# Binding an acidic surface on a Knr4/Smi1-like protein

A surface crowded with aspartate and glutamate poses a chemical problem. Its carboxylates are well solvated, so a binder that covers them must replace the water they lose while also fitting the nonpolar patches between them. Here that surface belongs to a Knr4/Smi1-like domain-containing protein, and the binder is an 84-residue minibinder. All structures and effects below come from a structural model and remain unverified by experiment.

Target sequence: MTDMFLEKFRALVPKYLEDEWQEEDGLTPDELDDALADHSFTIPLVLREFYLAIGGCEDLMEAYHYFWDPEELEVDDEGFLMFLEDEDEQFTWGFRTADLSIPDPIVWRRNNARGQWKSEEGTFSEFVFDMFEWAFNDED

Starting binder: SKVKIIYRGKNLLIFIMGEEDGIYLLKVVVKVDPNSEEEIREAEERLKEELKDFEILSAKVVKAKITPKGILKIRIRILARRKQ

The two are predicted to dock like this:
Amino acid sequence: MTDMFLEKFRALVPKYLEDEWQEEDGLTPDELDDALADHSFTIPLVLREFYLAIGGCEDLMEAYHYFWDPEELEVDDEGFLMFLEDEDEQFTWGFRTADLSIPDPIVWRRNNARGQWKSEEGTFSEFVFDMFEWAFNDED
Amino acid sequence: SKVKIIYRGKNLLIFIMGEEDGIYLLKVVVKVDPNSEEEIREAEERLKEELKDFEILSAKVVKAKITPKGILKIRIRILARRKQ
């Protein structure tokens, strides 16, 4: 039973794009495995299910901040697996490599100018749902 | 909202990222086979059509890359004002 997050992430499509989820919105397992093939690390379950659910949906992956494609994932010099960056490349988000075996690890943010990582104090799933709600909220 | 989609297509995405005093911040993502003059032309023509009611104040390519599948992906930041 590894579909703990999958349906929740797929639901982002009808919620924010007013369109039914389509298979091309996600990556297939083969596509994802091929994209990850050259990495020396294993990604957490939540990130795997995120890519399977909407990794092909640039409407969401690039709407606000930029989620890195799975082949672009990289560990920095301080032991953080980086997966997201803001528009101006002032911040990067990642997981501690020590946490990669946790199914839904805590997200950290680096201030790129200062090189310091600080906890967002939320798991990847919590962070992602909050971020999309912030980005698409109609209450301006 | 921080983001509003104004166009979704195979080769082109256009978002409004914000607006202040009639000035819009637009994000454009182009996805084309770089060896296909037809796809490039179609994306350019669609972009022109979708932005026809805007006066372009500035445009900057923020990032461009070739994906592992050989697709040219270009991210463009545009400041624009609606035409009077």
């Amino acid at each position: 039973m590894t579909d703990m997050f999958l349906e929740k992430f797929r639901a982002l499509v009808p919620k924010y794009l007013e369109d039914e989820w389509q298979e091309e919105d996600g990556l297939t397992p083969d596509e994802l495995d091929d994209a990850l093939a050259d990495h020396s690390f294993t990604i957490p379950l939540v990130l795997r299910e995120f890519y399977l659910a909407i990794g092909g949906c640039e409407d969401l992956m690039e709407a606000y901040h930029y989620f890195w494609d799975p082949e672009e994932l990289e560990v920095d010099d301080e032991g953080f697996l980086m997966f997201l960056e803001d528009e101006d490349e002032q911040f990067t988000w990642g997981f501690r490599t020590a946490d990669l075996s946790i199914p839904d690890p805590i997200v950290w943010r680096r201030n790129n100018a200062r090189g310091q990582w600080k906890s967002e104090e939320g798991t990847f799933s919590e962070f992602v749902f909050d971020m999309f709600e912030w980005a698409f909220n109609d209450e301006d | 909202s921080k983001v509003k989609i104004i166009y979704r297509g195979k080769n082109l995405l256009i978002f409004i990222m914000g607006e202040e005093d009639g000035i819009y911040l637009l994000k454009v993502v182009v996805k084309v086979d770089p060896n296909s003059e037809e796809e490039i032309r179609e994306a350019e023509e669609r972009l022109k059509e979708e932005l026809k009611d805007f006066e372009i104040l500035s445009a900057k390519v923020v990032k461009a890359k070739i994906t592992p599948k050989g697709i040219l992906k270009i991210r463009i930041r545009i400041l624009a004002r609606r035409k009077q």

Each trial alters the working design, meaning the best binder so far, and is compared with it. Substitutions are always in the binder.

## K31->R

Is the K31->R variant predicted to bind more tightly than the working design?

Result: No, about as tightly. On strand 3, K31 packs against target E58 and forms a salt bridge with it. Arginine keeps both interactions and also reaches target D59, but the added ion pair brings no clear benefit. K31 stays.

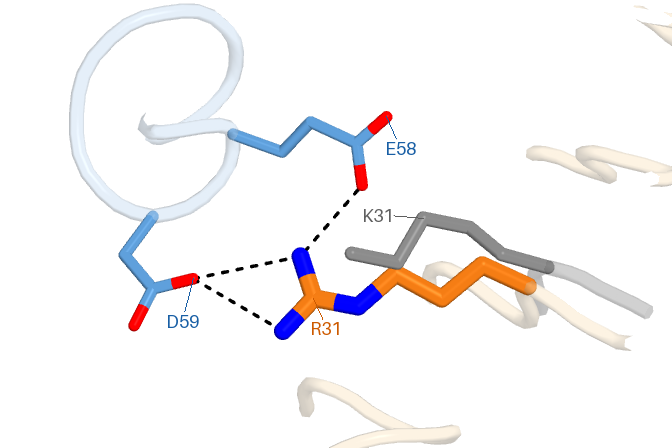
K31->R beside target E58 and D59, with the old side chain gray, the new one orange and target residues blue. Here and below, any dashes link polar atoms that lie close in one sampled model; the description keeps to bonds found in a majority of the models.

## K27->N

Is the K27->N variant expected to be worse at binding?

Result: Yes, worse. K27, on strand 3, hydrogen-bonds to the target backbone at E62 and A63, packs against and hydrogen-bonds to target Y66, and pairs with target E87. The variant cannot be placed reliably. Short, neutral asparagine probably cannot span these partners.

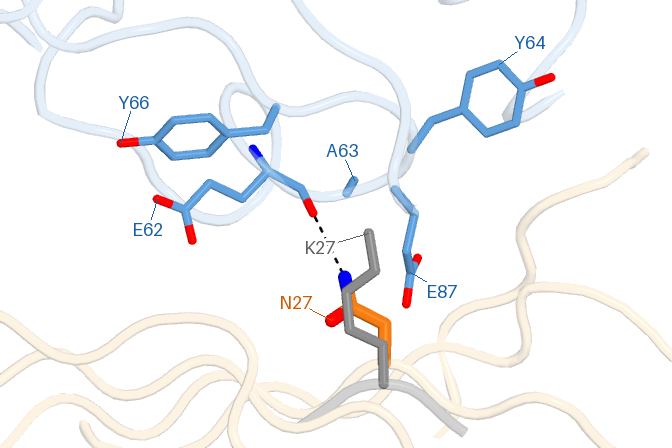
K27->N near target E62, A63, Y66 and E87.

## L13->M and R75->L

Suppose L13->M and R75->L were present. Would predicted binding be poorer?

Result: Yes, poorer. L13, on strand 2, rests against target E58 and D59. R75, on strand 5, pairs with target E62 and lies against Y66. Leucine cannot form that salt bridge, but with paired substitutions and an uncertain pose, neither can be singled out.

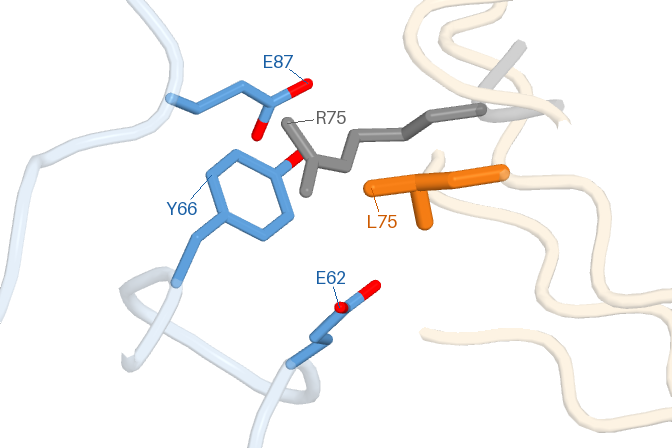
R75->L near target E62, Y66 and E87.

## K27->Q

Does K27->Q strengthen binding in the model?

Result: No, binding gets much weaker, and no dependable pose emerges. Glutamine is longer than asparagine and donates hydrogen bonds, yet has no charge to offer target E87. Together, the amide variants suggest that this position needs a long cation.

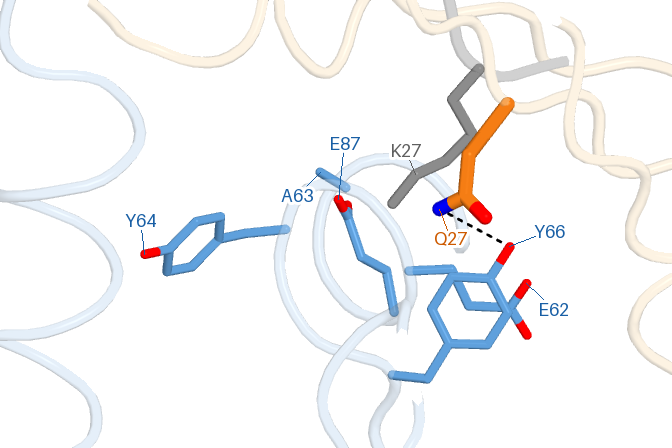
K27->Q near target E62, A63, Y66 and E87.

## K69->E and R75->K

Is the variant with K69->E and R75->K predicted to bind more tightly?

Result: No, less tightly. The binder's K69, in a loop, pairs with target E31, which glutamate would likely repel. Lysine at 75 keeps the charge but loses the flat guanidinium group, which suits packing against target Y66. The placement is uncertain, and either change could matter.

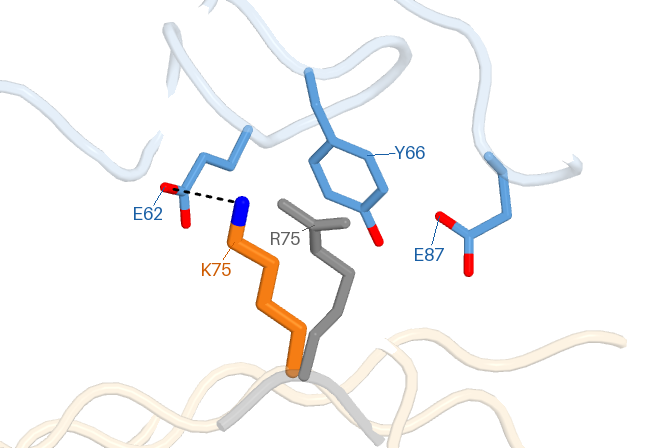
R75->K near target E62, Y66 and E87.

## P68->R and R75->E

Is the variant with P68->R and R75->E expected to be worse at binding?

Result: Yes, far worse, with no reliable pose. The binder's P68 touches target E71 and may stiffen its own loop. Glutamate at 75 would face target E62 with a like charge. Repulsion and a looser loop are both plausible causes.

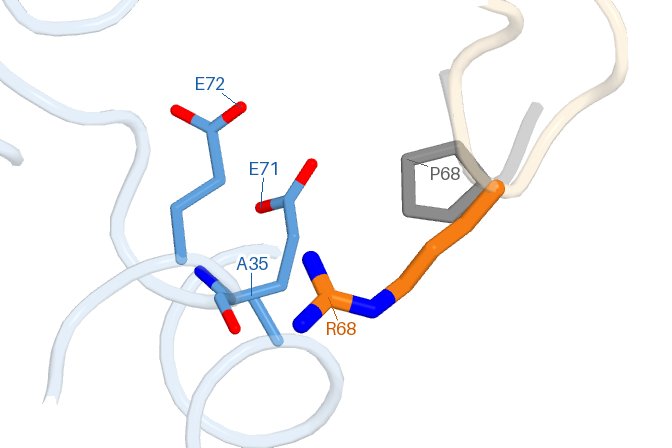
P68->R laid onto the earlier design's pose, near target A35, E71 and E72.

## V29->I and A64->D

Suppose V29->I and A64->D were present. Would predicted binding be poorer?

Result: No, better. V29, on strand 3, only grazes target E62, whereas the larger isoleucine packs against it. Binder position 64, on strand 4, has no steady target contact before or after, and binder S1 stops packing against target N137. Filling a small gap may help, though the substitutions are not tested separately. Both enter the working design.

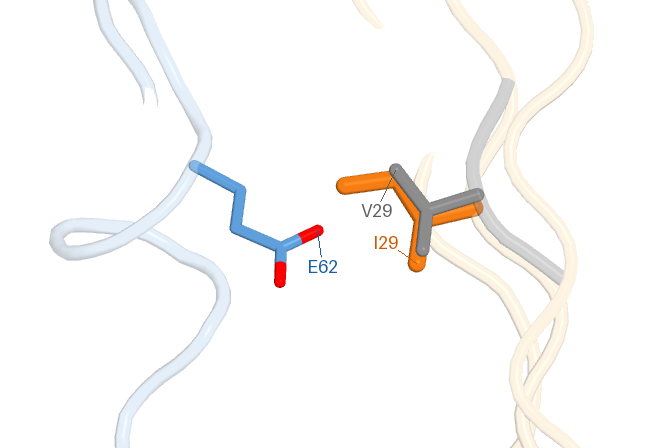
V29->I beside target E62.

## K27->R and T67->G

Do K27->R and T67->G strengthen binding in the model?

Result: Yes, greatly. Arginine keeps the lysine's interactions and adds a hydrogen bond to the backbone of target Y64, plausibly because guanidinium donates in several directions. On strand 4, T67 has no steady contact, while glycine brushes target D69 and E71.

Elsewhere, binder K31 gains a salt bridge with target D59, binder K65 packs against target E72, and binder P68 meets target L27. The credit belongs to the pair, and both are carried forward.

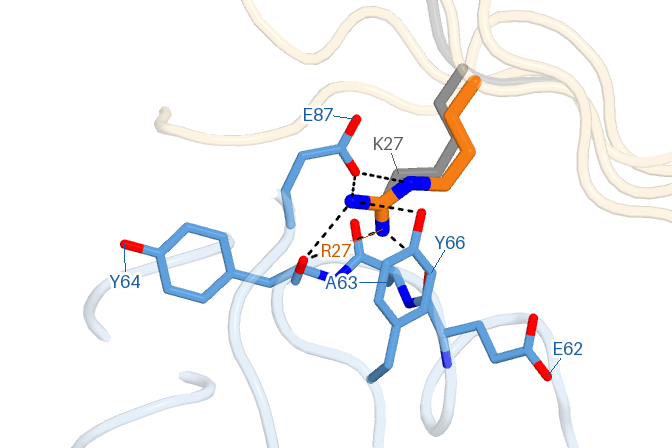
K27->R among target E62, A63, Y64, Y66 and E87.

## K65->S and R75->Q

Is the variant with K65->S and R75->Q predicted to bind more tightly?

Result: No, far less tightly. K65, on strand 4, forms salt bridges with target D69 and E72, while R75 pairs with target E62. The variant has no convincing pose, perhaps because neutral polar groups compensate these carboxylates poorly.

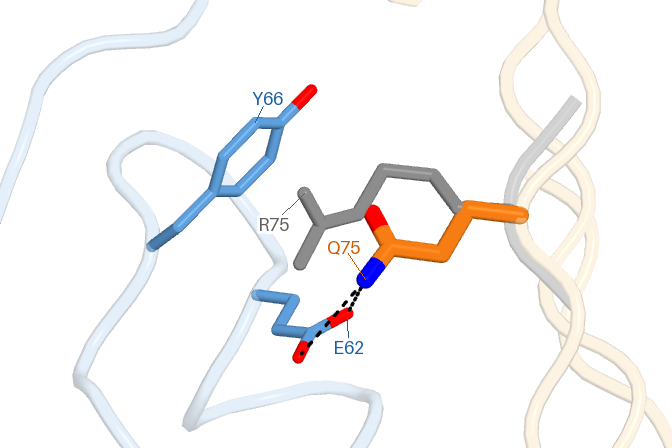
R75->Q near target E62 and Y66.

## K65->M and R75->H

Is the variant with K65->M and R75->H expected to be worse at binding?

Result: Yes, far worse, and its position on the target is unresolved. Methionine approximates lysine's shape without its charge, and histidine is shorter than arginine and mostly neutral. Bulk apparently cannot replace charge across this pair of positions.

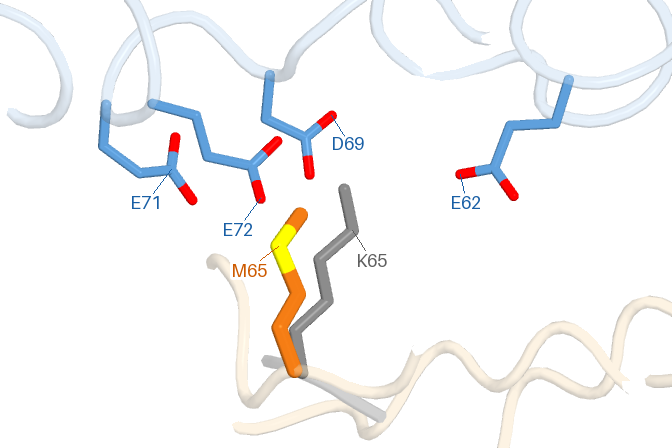
K65->M laid onto the earlier design's pose, near target E62, D69, E71 and E72.

## F15->I and G67->L

Suppose F15->I and G67->L were present. Would predicted binding be poorer?

Result: Yes, much poorer. F15, on strand 2, lies against target D59 and A63. Isoleucine removes its flat ring, while leucine adds bulk where glycine approaches target D69 and E71. Either could spoil the fit, but the pose is too uncertain to tell.

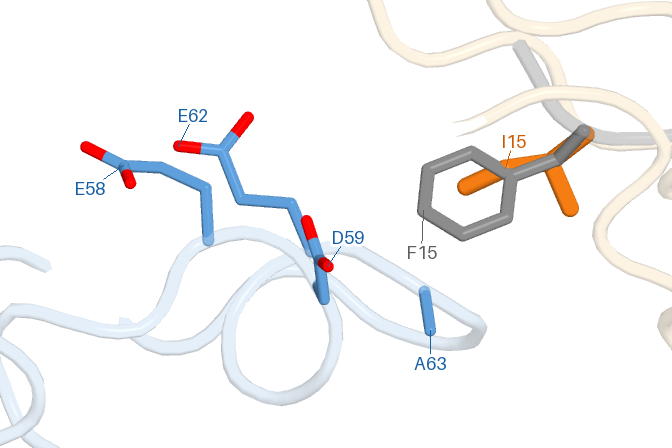
F15->I near target E58, D59, E62 and A63.

## V3->I and L13->F

Do V3->I and L13->F strengthen binding in the model?

Result: No, binding gets much weaker. In the binder's N-terminal loop, isoleucine keeps valine's backbone hydrogen bond to target A135, but its packing shifts from target A135 and F136 to A63 and Y64. Phenylalanine at 13 touches target D59 but loses E58. Binder S1 loses target F136 and D140, and binder K2 loses target Y64. The added bulk may dislodge this end of the binder.

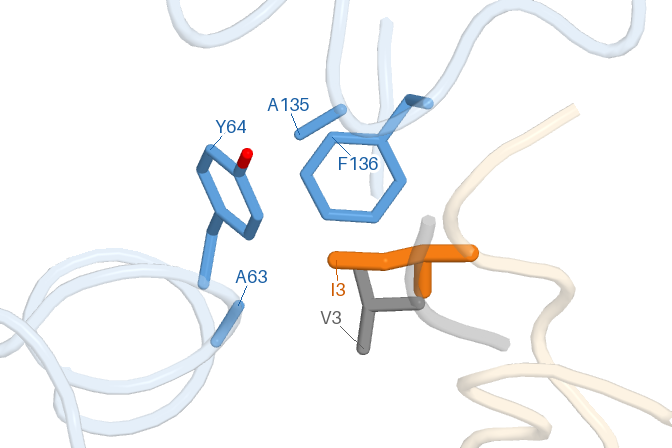
V3->I among target A63, Y64, A135 and F136.

## K65->Y and R77->K

Is the variant with K65->Y and R77->K predicted to bind more tightly?

Result: No, less tightly. Tyrosine exchanges the salt bridges to target D69 and E72 for a hydrogen bond to target E62. On strand 5, R77 pairs with target E87 and D88, whereas the shorter lysine only skims E87. Lost ion pairs at either position could account for the decline.

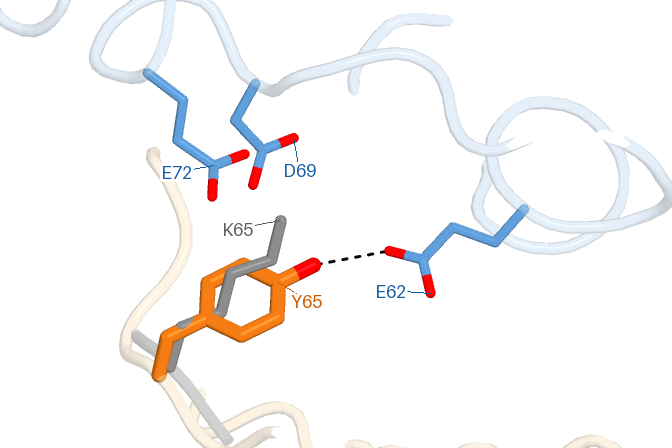
K65->Y near target E62, D69 and E72.

## L13->V

Is the L13->V variant expected to be worse at binding?

Result: No, it is better, and V13 joins the working design. Valine still packs against target D59 but no longer against E58, and binder K31 loses its salt bridge to E58. These losses do not explain the gain. A compact, beta-branched residue may simply suit this strand.

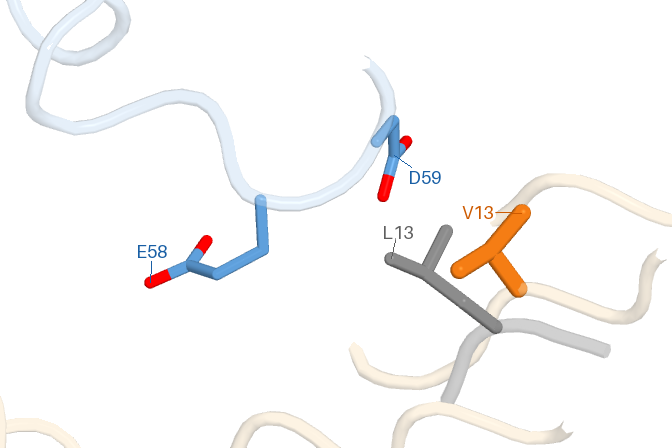
L13->V beside target E58 and D59.

## R27->M and P68->R

Suppose R27->M and P68->R were present. Would predicted binding be poorer?

Result: Yes, much poorer, with no trustworthy pose. Methionine cannot reproduce R27's hydrogen bonds or its salt bridge to target E87, which fits the earlier results with neutral residues. Replacing P68, now packed against target L27 and D69, may also contribute.

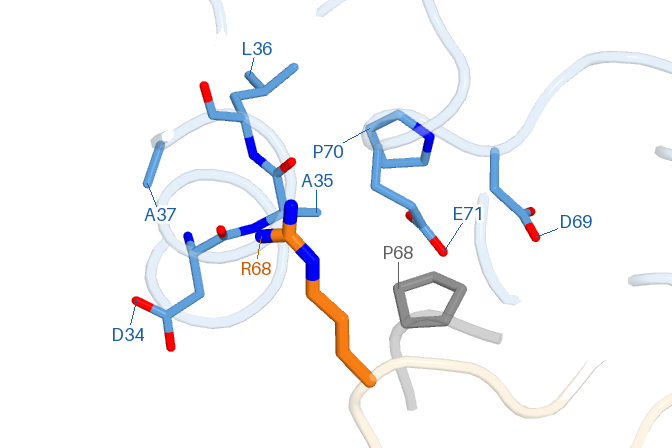
P68->R laid onto the earlier design's pose, near target A35, D69, P70 and E71.

## K69->P

Does K69->P strengthen binding in the model?

Result: No, binding gets much weaker. Binder K69 now packs against target E24, L27 and G56, hydrogen-bonds to the backbone of target G26, and pairs with target E31. The variant cannot be positioned with confidence. Proline lacks the reach and charge for these contacts and may distort the loop.

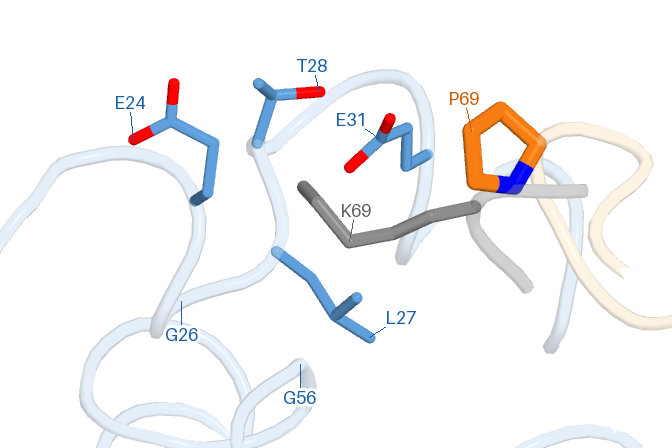
K69->P near target E24, G26, L27, E31 and G56.

## K73->V

Is the K73->V variant predicted to bind more tightly?

Result: No, about as tightly. On strand 5, valine keeps lysine's packing against target E58 but gives up salt bridges to target E62 and D69. Binder K65 picks up target E62, perhaps compensating, although it stops packing against target E72 and binder I29 loses E62. The working design keeps K73.

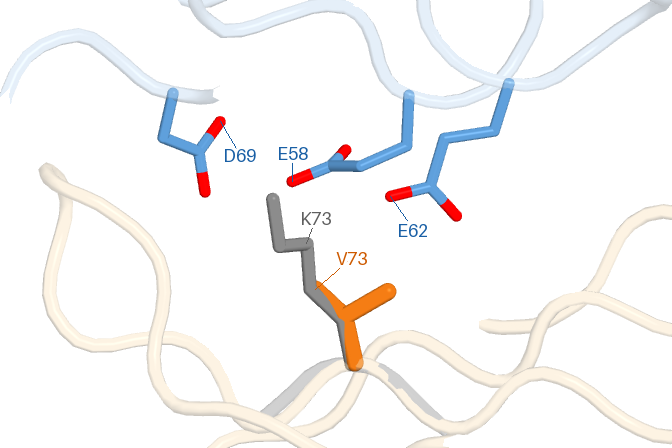
K73->V near target E58, E62 and D69.

## F15->Y and K63->L

Is the variant with F15->Y and K63->L expected to be worse at binding?

Result: Yes, far worse. Tyrosine adds a hydroxyl that may fit poorly against target D59 and A63. Leucine removes the charge with which binder K63, on strand 4, pairs with target E72. The pose is unreliable, leaving the cause open.

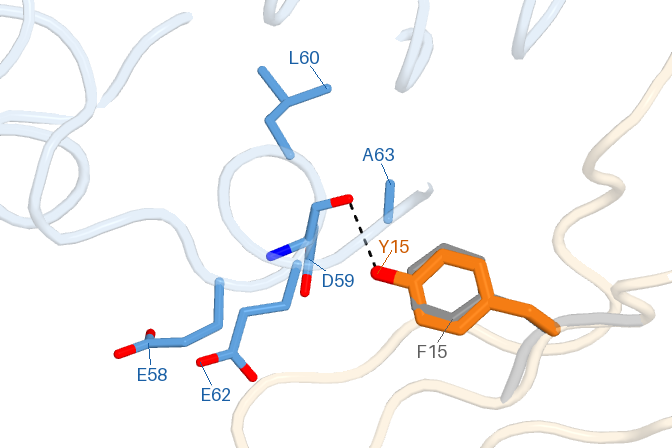
F15->Y near target D59, L60, E62 and A63.

## I5->Y and K69->R

Suppose I5->Y and K69->R were present. Would predicted binding be poorer?

Result: Yes, much poorer. On strand 1, tyrosine keeps isoleucine's contact with target F136 and adds target L17 and a hydrogen bond to the D59 backbone. Arginine at 69 still binds target G26 and E31 and hydrogen-bonds to the E24 backbone, but no longer packs against L27 or G56.

Binder R8 trades packing on target D59 for a hydrogen bond to the L17 backbone, binder K31 regains its salt bridge to target E58, and binder K2 loses target Y64. Poorer packing may outweigh the new bonds, though the contacts leave this unsettled.

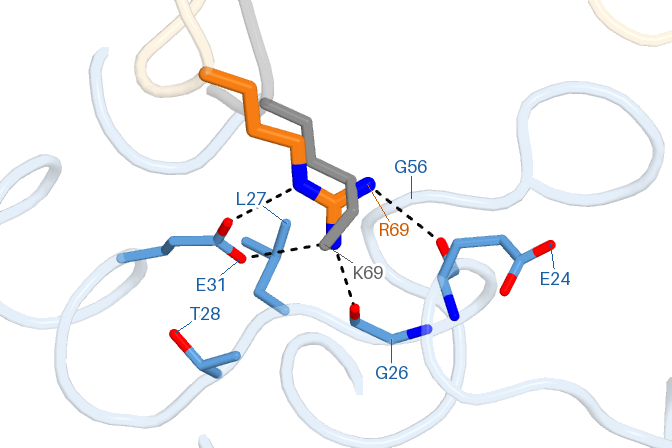
K69->R among target E24, G26, L27, E31 and G56.

## What the target wants from a binder

The best design carries L13->V, K27->R, V29->I, A64->D and T67->G. It is predicted to bind far better than the start, with a confidently modelled interface.

Final binder: SKVKIIYRGKNLVIFIMGEEDGIYLLRVIVKVDPNSEEEIREAEERLKEELKDFEILSAKVVKDKIGPKGILKIRIRILARRKQ

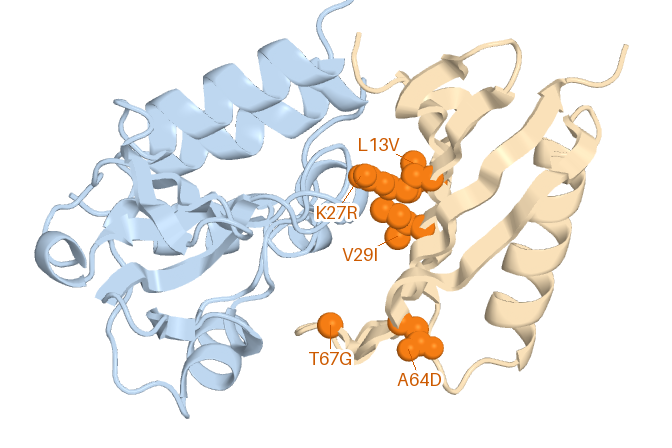
The final complex, with the target pale blue, the binder pale orange and side chains that differ from the start shown as orange spheres.

The predictions favor long cations that meet several partners at once. Binder R27 links the target backbone at E62 to Y64 with Y66 and E87, and binder K69 combines packing with a salt bridge to target E31. Binder K63, K65, R75 and R77 cover further carboxylates, though the evidence for them comes from paired substitutions. Binder R8 pairs with target D19 and D59 but is untested. Charge is not equally valuable everywhere, since position 73 tolerates valine.

Between the charges, the predictions favor closely fitted nonpolar residues: binder V3 and I5 against target F136, V13 and F15 against target D59, and I29 against target E62, with G67 and P68 retained. They argue against neutral residues at binder position 27 and proline at 69, and less directly against acids facing target carboxylates or extra bulk at 3, 5, 13 and 67.